# An antibody Fv against a Stage 0 sporulation protein A homolog

An arginine in a loop is the most distinctive residue of this site on the target, a Stage 0 sporulation protein A homolog. Every structure and outcome here is computed, and none comes from measurement.

Target sequence: MARILICDDSNLSRGNLKKILTTKGHEIVGEAVNGEEACKKYSELKPELVTMDITMPKMDGIAALKKIIQENPRAKVIMISALGQAPKILEAINSGAKSYVTKPFDANKVLSAVDEVLKA

Starting Fv: VH: QVQLVQSGAEVKKPGASVKVSCKGSGYNFANNLVHWVRQAPGQRLEWIGEIYPKYDDAKYNQKFKGRVTLTVDISASTAYMELSSLRSEDTAVYYCARSGIPGRLDIWGQGTLVTVSS VL: DVVMTQSPLSLPVTPGEPASISCRSSQSFPWYLLKRGINWYLQKPGQSPQLLIYGLSNRASGVPDRFSGSGSGTDFTLKISRVEAEDVGVYYCMQGIKGPITFGQGTKVEIK

Folding the sequences together gives this model.
């Protein structure tokens, strides 16, 4: 059971991820559609975990990740990645992201990543 | 300009306590973890614990839990490590180190020698 | 606790020669965690440790390109392509993936 912030500019992707997470009993405390909103809501909502899409308007997910880690070095951020974004995934990991999940979503992989990050 | 400056060497008797200070400068002290690591003569580095100053939230290596207390004074940009019930095997150089990303200790203090002898 | 085991523990070298230091963890981790939490430190004589390599293979600021890190699974390597006199000291591998943070025994590199 965790309080989760979902950050993705795609309504479909956020909806799919919310369904997967709430089925396991996690609480979605907020949603963000760009990196600037993600940073603001992280500070306001103090979520236990963030899922962060890499590609978003205004401020992308990697820039948002860096600001969130700068605010709280213990922040738990799972990156959401499209296929072919291996260099971006590596950059995120080197910047403090705890894990990543690729689209399209596999419910078991999403839940496993969340469980591992929360347990750590 | 980022640096950590530690208090001077200490000589203690068994059973006493020691408190080592670590002052950070040149960065946002409150938003970076402070780690404590020791090195006994001829031994490997040993992690003692870490503290997140913003929330005054410490995590300890279970080996030291019960004998070590980590604290901070944000207004002074200073972290403290207090080790109690000292034994001769606690003789070591004690380091503080900073991390902005957990597990990445990028800036280290100069070390503080603590000698425990009868 | 994750045990980090280095080899060799003593490494005498001639300036200009390459050097290689091995480190093995007692537990395996997913590759992305190695890229986060497998680090190398150098402790020069009379100095505190300094970060040399982070995330398996990334050089810290100011570290010359003669230093490189690599590895996979449980096996990690630090290489110095051409040892210089200023490279003497004790090299430590470290894992910051799983608490408590643990270090290898150290490898003393010295000029023979």
């Amino acid at each position: 059971m965790a309080r989760i912030l979902i950050c993705d500019d795609s309504n479909l992707s956020r909806g799919n991820l919310k369904k997967i997470l709430t089925t396991k009993g996690h609480e979605i405390v907020g949603e963000a559609v760009n990196g600037e909103e993600a940073c603001k809501k992280y500070s306001e909502l103090k979520p236990e975990l963030v899922t962060m899409d890499i590609t978003m308007p205004k401020m992308d997910g990697i820039a948002a990740l860096k600001k969130i880690i700068q605010e709280n070095p213990r922040a738990k951020v799972i990156m959401i990645s499209a296929l072919g974004q291996a260099p971006k995934i590596l950059e995120a990991i080197n910047s403090g992201a705890k894990s990543y999940v690729t689209k399209p979503f596999d419910a078991n992989k999403v839940l496993s990543a969340v469980d591992e990050v929360l347990k750590a | 300009q980022v640096q950590l400056v530690q208090s001077g060497a200490e000589v203690k008797k068994p059973g006493a306590s020691v408190k080592v200070s670590c002052k950070g400068s040149g960065y946002n002290f409150a938003n970076n973890l402070v780690h404590w690591v020791r090195q006994a003569p001829g031994q490997r580095l040993e992690w003692i614990g870490e503290i997140y100053p913003k929330y005054d939230d410490a995590k300890y290596n279970q080996k030291f839990k019960g004998r070590v207390t980590l604290t901070v004074d944000i207004s002074a940009s200073t972290a403290y490590m207090e080790l109690s019930s000292l034994r001769s095997e606690d003789t070591a150089v004690y380091y503080c180190a900073r991390s902005g990303i957990p597990g990445r200790l990028d800036i280290w203090g100069q070390g503080t020698l603590v000698t425990v002898s009868s | 606790d994750v045990v980090m085991t280095q080899s060799p523990l003593s490494l005498p070298v001639t300036p200009g020669e390459p050097a290689s230091i091995s480190c093995r963890s007692s537990q395996s981790f997913p590759w992305y965690l190695l890229k986060r939490g497998i680090n190398w430190y150098l402790q020069k004589p009379g100095q505190s440790p300094q970060l040399l390599i982070y995330g398996l293979s990334n050089r810290a600021s100011g570290v010359p390109d003669r230093f490189s890190g690599s590895g996979s699974g449980t096996d990690f390597t630090l290489k110095i392509s051409r040892v210089e006199a200023e490279d003497v000291g004790v090299y430590y591998c470290m894992q910051g993936i799983k608490g408590p943070i643990t270090f290898g025994q150290g490898t003393k590199v010295e000029i023979k």

Numbering is sequential along each chain, not by an antibody scheme. At the start, target R74 forms salt bridges with heavy-chain E50 and D57, while the light chain covers target L90, I93 and Y100. Each mutant is made from, and compared with, the best design so far, called the incumbent.

## The patch around target I93

Imagine a mutant differing from the incumbent only by light-chain Y32F. How does its affinity compare?

Prediction: Roughly unchanged, so the incumbent stays. Both rings rest against target I93, S99 and Y100, suggesting that the hydroxyl adds little here.

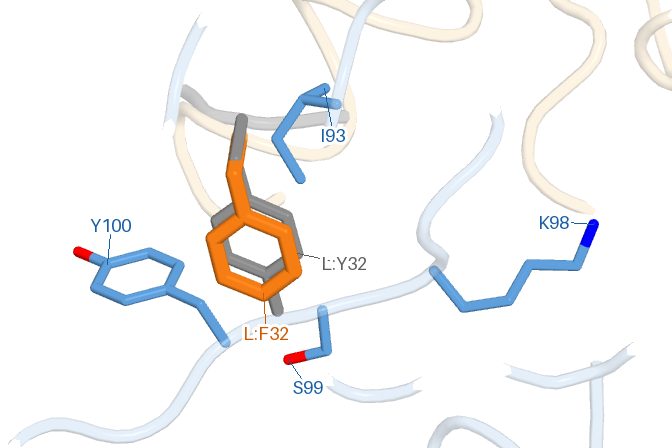
Light-chain Y32F with target I93, K98, S99 and Y100, showing the old side chain in gray, the new in orange and target residues in blue. Here and below, any dashes link polar atoms that lie close in one sampled model; only those that persist from model to model count as bonds in the text.

Does light-chain Y32S push affinity up or down?

Prediction: Far down, and tyrosine stays. The mutant cannot be placed reliably on the target. Since phenylalanine is tolerated, the likely cause is loss of the ring, whose broad surface serine cannot replace.

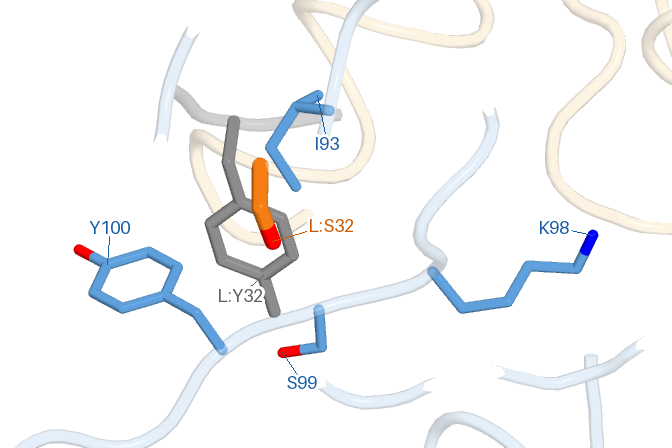
Light-chain Y32S with target I93, K98, S99 and Y100.

Do heavy-chain R104N and light-chain K35Y together make the Fv less effective at binding?

Prediction: No, about equally effective, and neither is adopted. Heavy-chain 104 gives up its hydrogen bond to the backbone of target N94, while the new tyrosine meets target L90 as lysine does. The pairing could conceal offsetting effects.

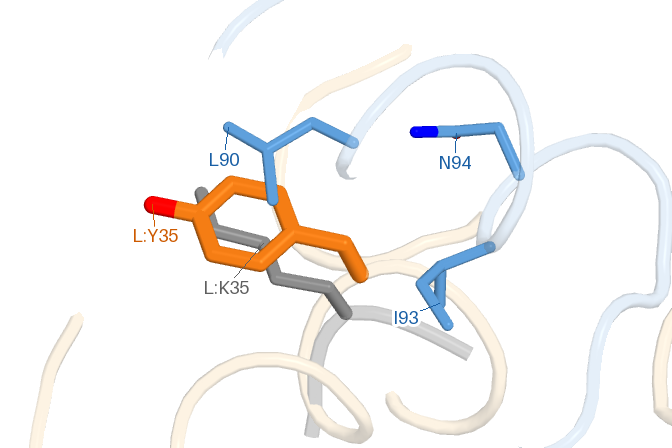
Light-chain K35Y with target L90, I93 and N94.

## The target's P73 loop and its neighbours

Would you keep or drop the heavy-chain Y52F mutant?

Prediction: Keep it; binding improves greatly. The ring loses its hydrogen bond to the backbone of target E71 but adds target R74 to its contacts with N72 and P73. Heavy-chain K54 now bonds to that backbone, so removing the hydroxyl may permit better packing at little polar cost.

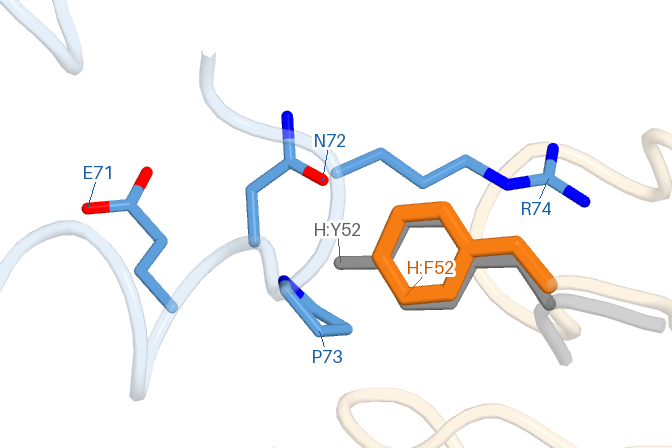
Heavy-chain Y52F with target E71, N72, P73 and R74.

How do heavy-chain N31T and light-chain K35A affect recognition of the target?

Prediction: Recognition improves, and both carry forward. Threonine lies against target E71, like asparagine before it. Light-chain 35 leaves target L90 for I93 and hydrogen-bonds through its backbone to target N94. Heavy-chain R104 also gains a bond to N94, while heavy-chain K54 loses its bond to the E71 backbone. Alanine may let its loop sit closer, but neither change can be credited alone.

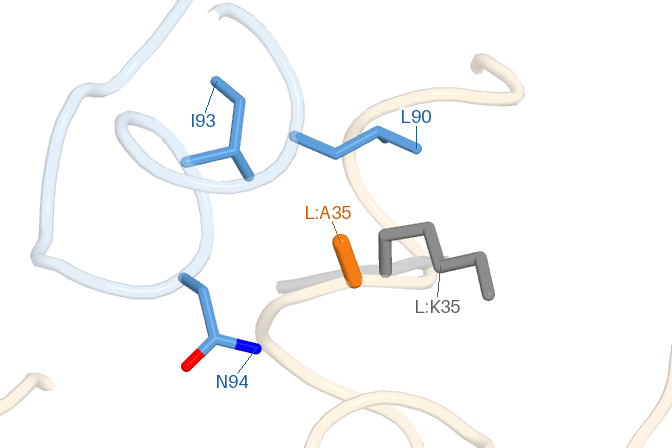
Light-chain K35A with target L90, I93 and N94.

Is the heavy-chain P102V mutant a poorer binder than the incumbent?

Prediction: No, about equivalent, and proline stays. Proline sits against target P73, whereas valine only grazes P73, R74 and K98. Heavy-chain I101 picks up target G96, perhaps compensating.

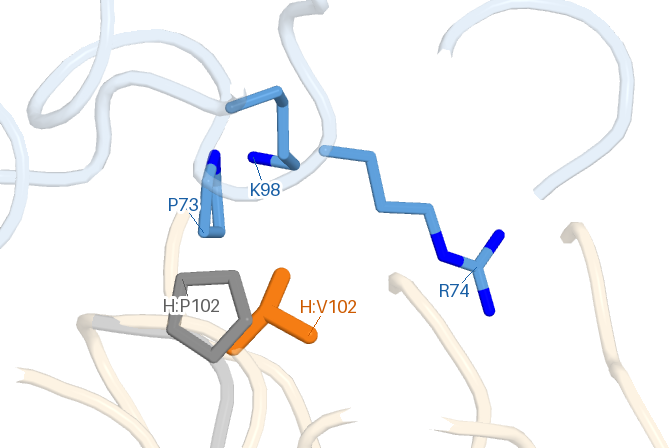
Heavy-chain P102V with target P73, R74 and K98.

Suppose the incumbent receives only heavy-chain F52Y. How does affinity compare?

Prediction: Lower, so phenylalanine remains. Tyrosine keeps the ring's contacts and regains the bond to the backbone of target E71. However, heavy-chain K54 loses a salt bridge to E71, and light-chain A35 parts from target I93. Restoring one hydrogen bond apparently costs more than it returns.

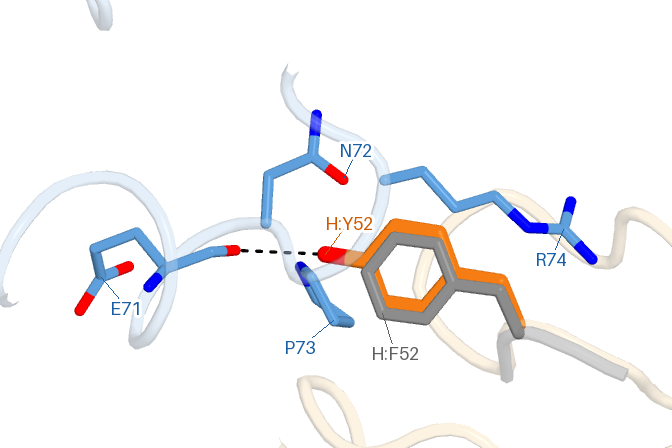
Heavy-chain F52Y with target E71, N72, P73 and R74.

## The charges at target R74 and K98

Do heavy-chain D57Q and light-chain G55D move affinity up or down?

Prediction: Sharply down, and both are discarded. No dependable bound arrangement emerges. Neutral glutamine cannot reproduce the aspartate's salt bridge to target R74, and replacing glycine adds bulk and charge near target N94. Either could be responsible.

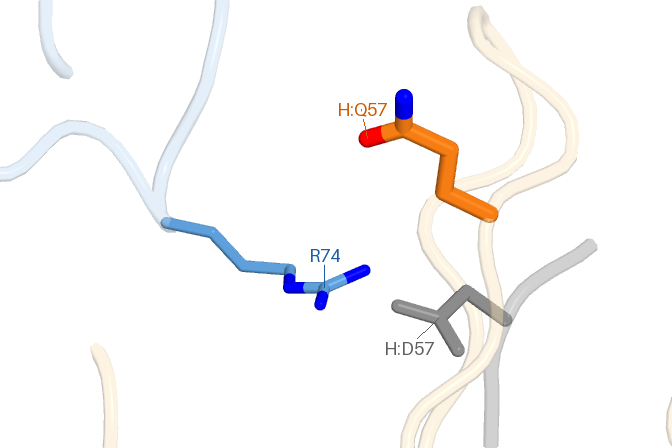
Heavy-chain D57Q with target R74.

Do light-chain R36P and N58I render binding less effective?

Prediction: Yes, far less, so the incumbent stands. Proline removes a positive charge near target K98 and meets target I93, while isoleucine makes fuller contact with target N94. Yet heavy-chain R104 loses a bond to N94, and light-chain W31 leaves target L90. Proline may distort its loop, though its effect is not isolated.

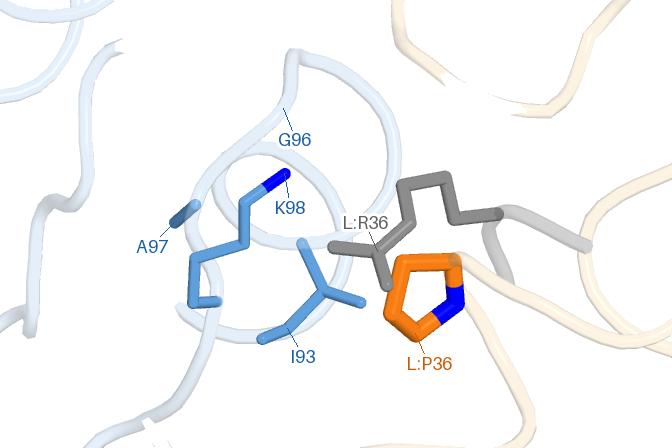
Light-chain R36P with target I93, G96, A97 and K98.

Would you keep or drop a mutant carrying heavy-chain K59E and light-chain W31H?

Prediction: Drop it; binding suffers. Glutamate removes a like charge beside target R74 but forms no salt bridge with it. Histidine loses tryptophan's contacts with target L90 and Y100, and light-chain Y32 stops packing against target S99. These losses may outweigh the new contacts between light-chain R36 and target K98, but the two changes cannot be separated.

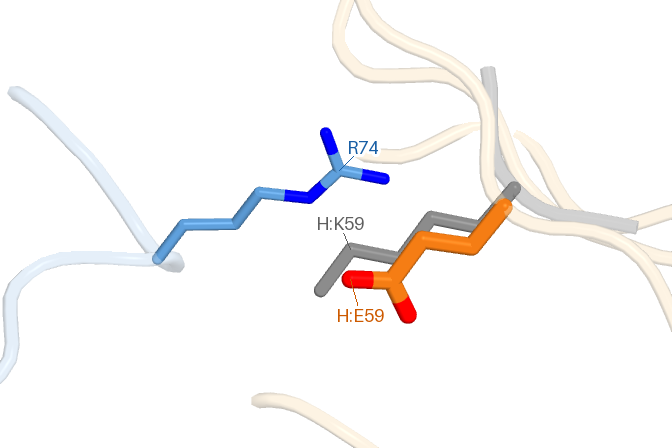
Heavy-chain K59E with target R74.

## The helix carrying target N94 and S95

What does heavy-chain I101Y do to recognition?

Prediction: Recognition suffers badly, and isoleucine stays. Tyrosine retains target S95 and reaches target I69, but heavy-chain P102 loses target P73 and light-chain A35 loses target I93. The larger ring probably shifts neighbouring residues out of place.

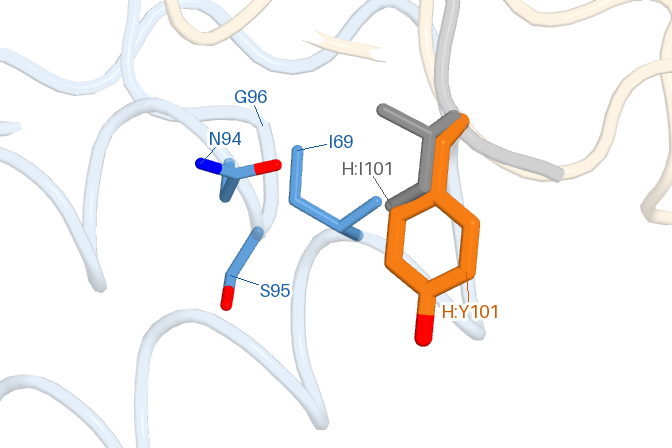
Heavy-chain I101Y with target I69, N94, S95 and G96.

Is the heavy-chain R104S mutant a poorer binder than the incumbent?

Prediction: Yes, much poorer, so arginine stays. Its hydrogen bonds to target N94 vanish, presumably because serine is too short, and heavy-chain I101 and P102 slip off target S95 and P73, respectively. The earlier heavy-chain R104N mutant loses contact without penalty, so the arginine's value seems to depend on its surroundings, possibly including light-chain 35.

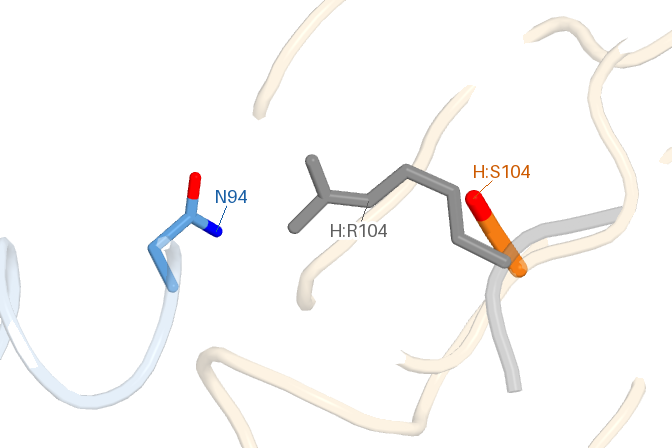
Heavy-chain R104S with target N94.

Picture the incumbent with light-chain W31F and A35F. How does its affinity compare?

Prediction: Comparable, and neither is adopted. Light-chain 31 lets go of target L90 and Y100, while light-chain 35 exchanges target I93 and N94 for L90. One ring may partly cover for the other.

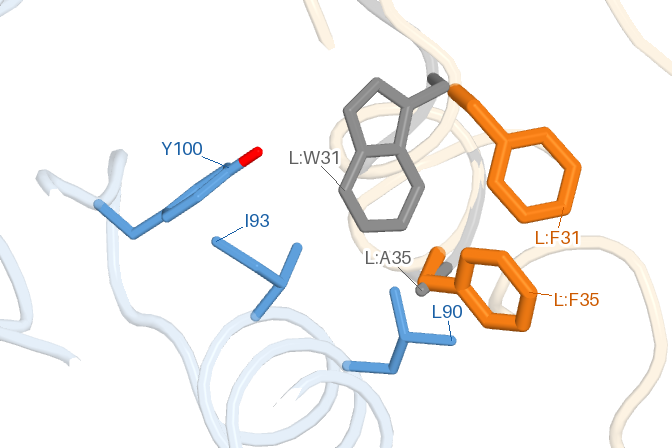
Light-chain W31F and A35F with target L90, I93 and Y100.

## The flanks at target E116 and R74

Does light-chain L33Q send affinity up or down?

Prediction: Up, and this mutant becomes the incumbent. Leucine only brushes target I93 and K98, and glutamine only brushes target E116, so the benefit is probably indirect. Light-chain Y32 now touches and hydrogen-bonds to E116, giving up a bond to target S99, and light-chain W31 moves from target L90 to I89. The gain comes despite heavy-chain R104 losing a bond to target N94.

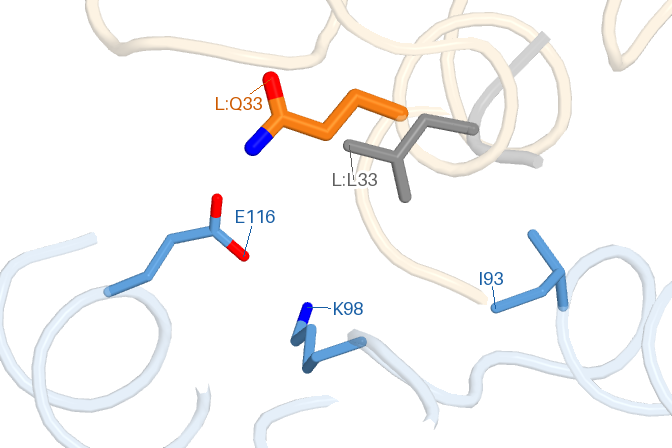
Light-chain L33Q with target I93, K98 and E116.

Does heavy-chain E50Y make the Fv less effective at binding?

Prediction: Yes, by a large margin, so glutamate stays. Tyrosine lies against target R74 but cannot form the salt bridge. Heavy-chain D57 loses its backbone hydrogen bond to R74, and heavy-chain K59 loses contact too. Extra packing by heavy-chain F52 and light-chain W31 seems a poor substitute for charge pairing.

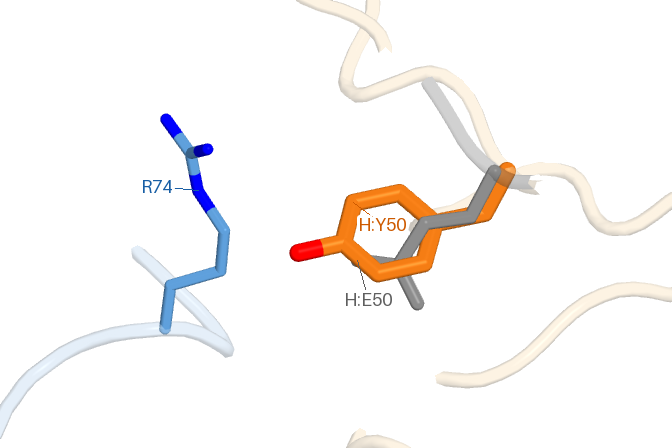
Heavy-chain E50Y with target R74.

Would you keep or drop heavy-chain K59I?

Prediction: Either way; binding hardly shifts, and the incumbent is retained. Isoleucine preserves contact with target R74 while removing the like charge, suggesting that this repulsion costs little.

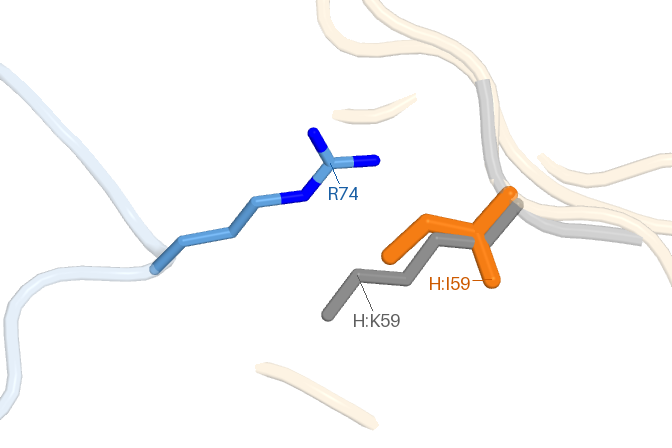
Heavy-chain K59I with target R74.

## The whole interface

The best design carries heavy-chain N31T and Y52F with light-chain L33Q and K35A. Its interface is confidently modelled, and it is predicted to bind far better than the start.

Final Fv: VH: QVQLVQSGAEVKKPGASVKVSCKGSGYNFATNLVHWVRQAPGQRLEWIGEIFPKYDDAKYNQKFKGRVTLTVDISASTAYMELSSLRSEDTAVYYCARSGIPGRLDIWGQGTLVTVSS VL: DVVMTQSPLSLPVTPGEPASISCRSSQSFPWYQLARGINWYLQKPGQSPQLLIYGLSNRASGVPDRFSGSGSGTDFTLKISRVEAEDVGVYYCMQGIKGPITFGQGTKVEIK

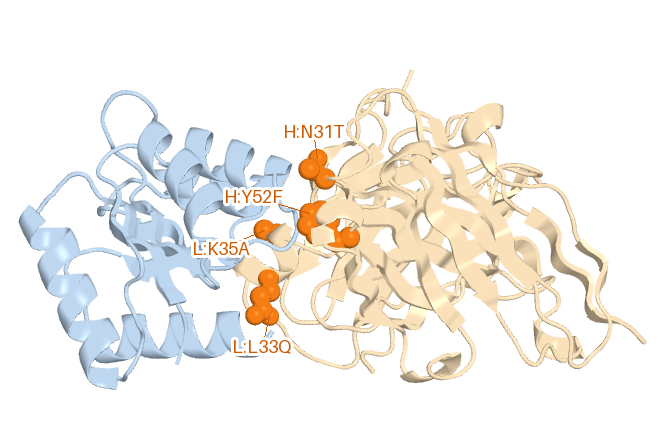
The final complex, with the target pale blue, the binder pale orange and side chains that differ from the start as orange spheres.

Around target R74, the predictions favor glutamate at heavy-chain 50 and probably aspartate at 57, with phenylalanine at heavy-chain 52 against target N72 and P73. Over target I93 and Y100, they favor an aromatic ring at light-chain 32, with glutamine beside it at 33. Near target N94 and S95, they favor heavy-chain R104 and I101. Light-chain A35 and heavy-chain T31 are supported only as a pair, while heavy-chain 59 and 102 show some tolerance.

The predictions argue against tyrosine at heavy-chain 50, 52 or 101, and against serine at heavy-chain 104 or light-chain 32. Removing a like charge or adding a contact is not in itself expected to help, especially when neighbouring contacts are lost in exchange.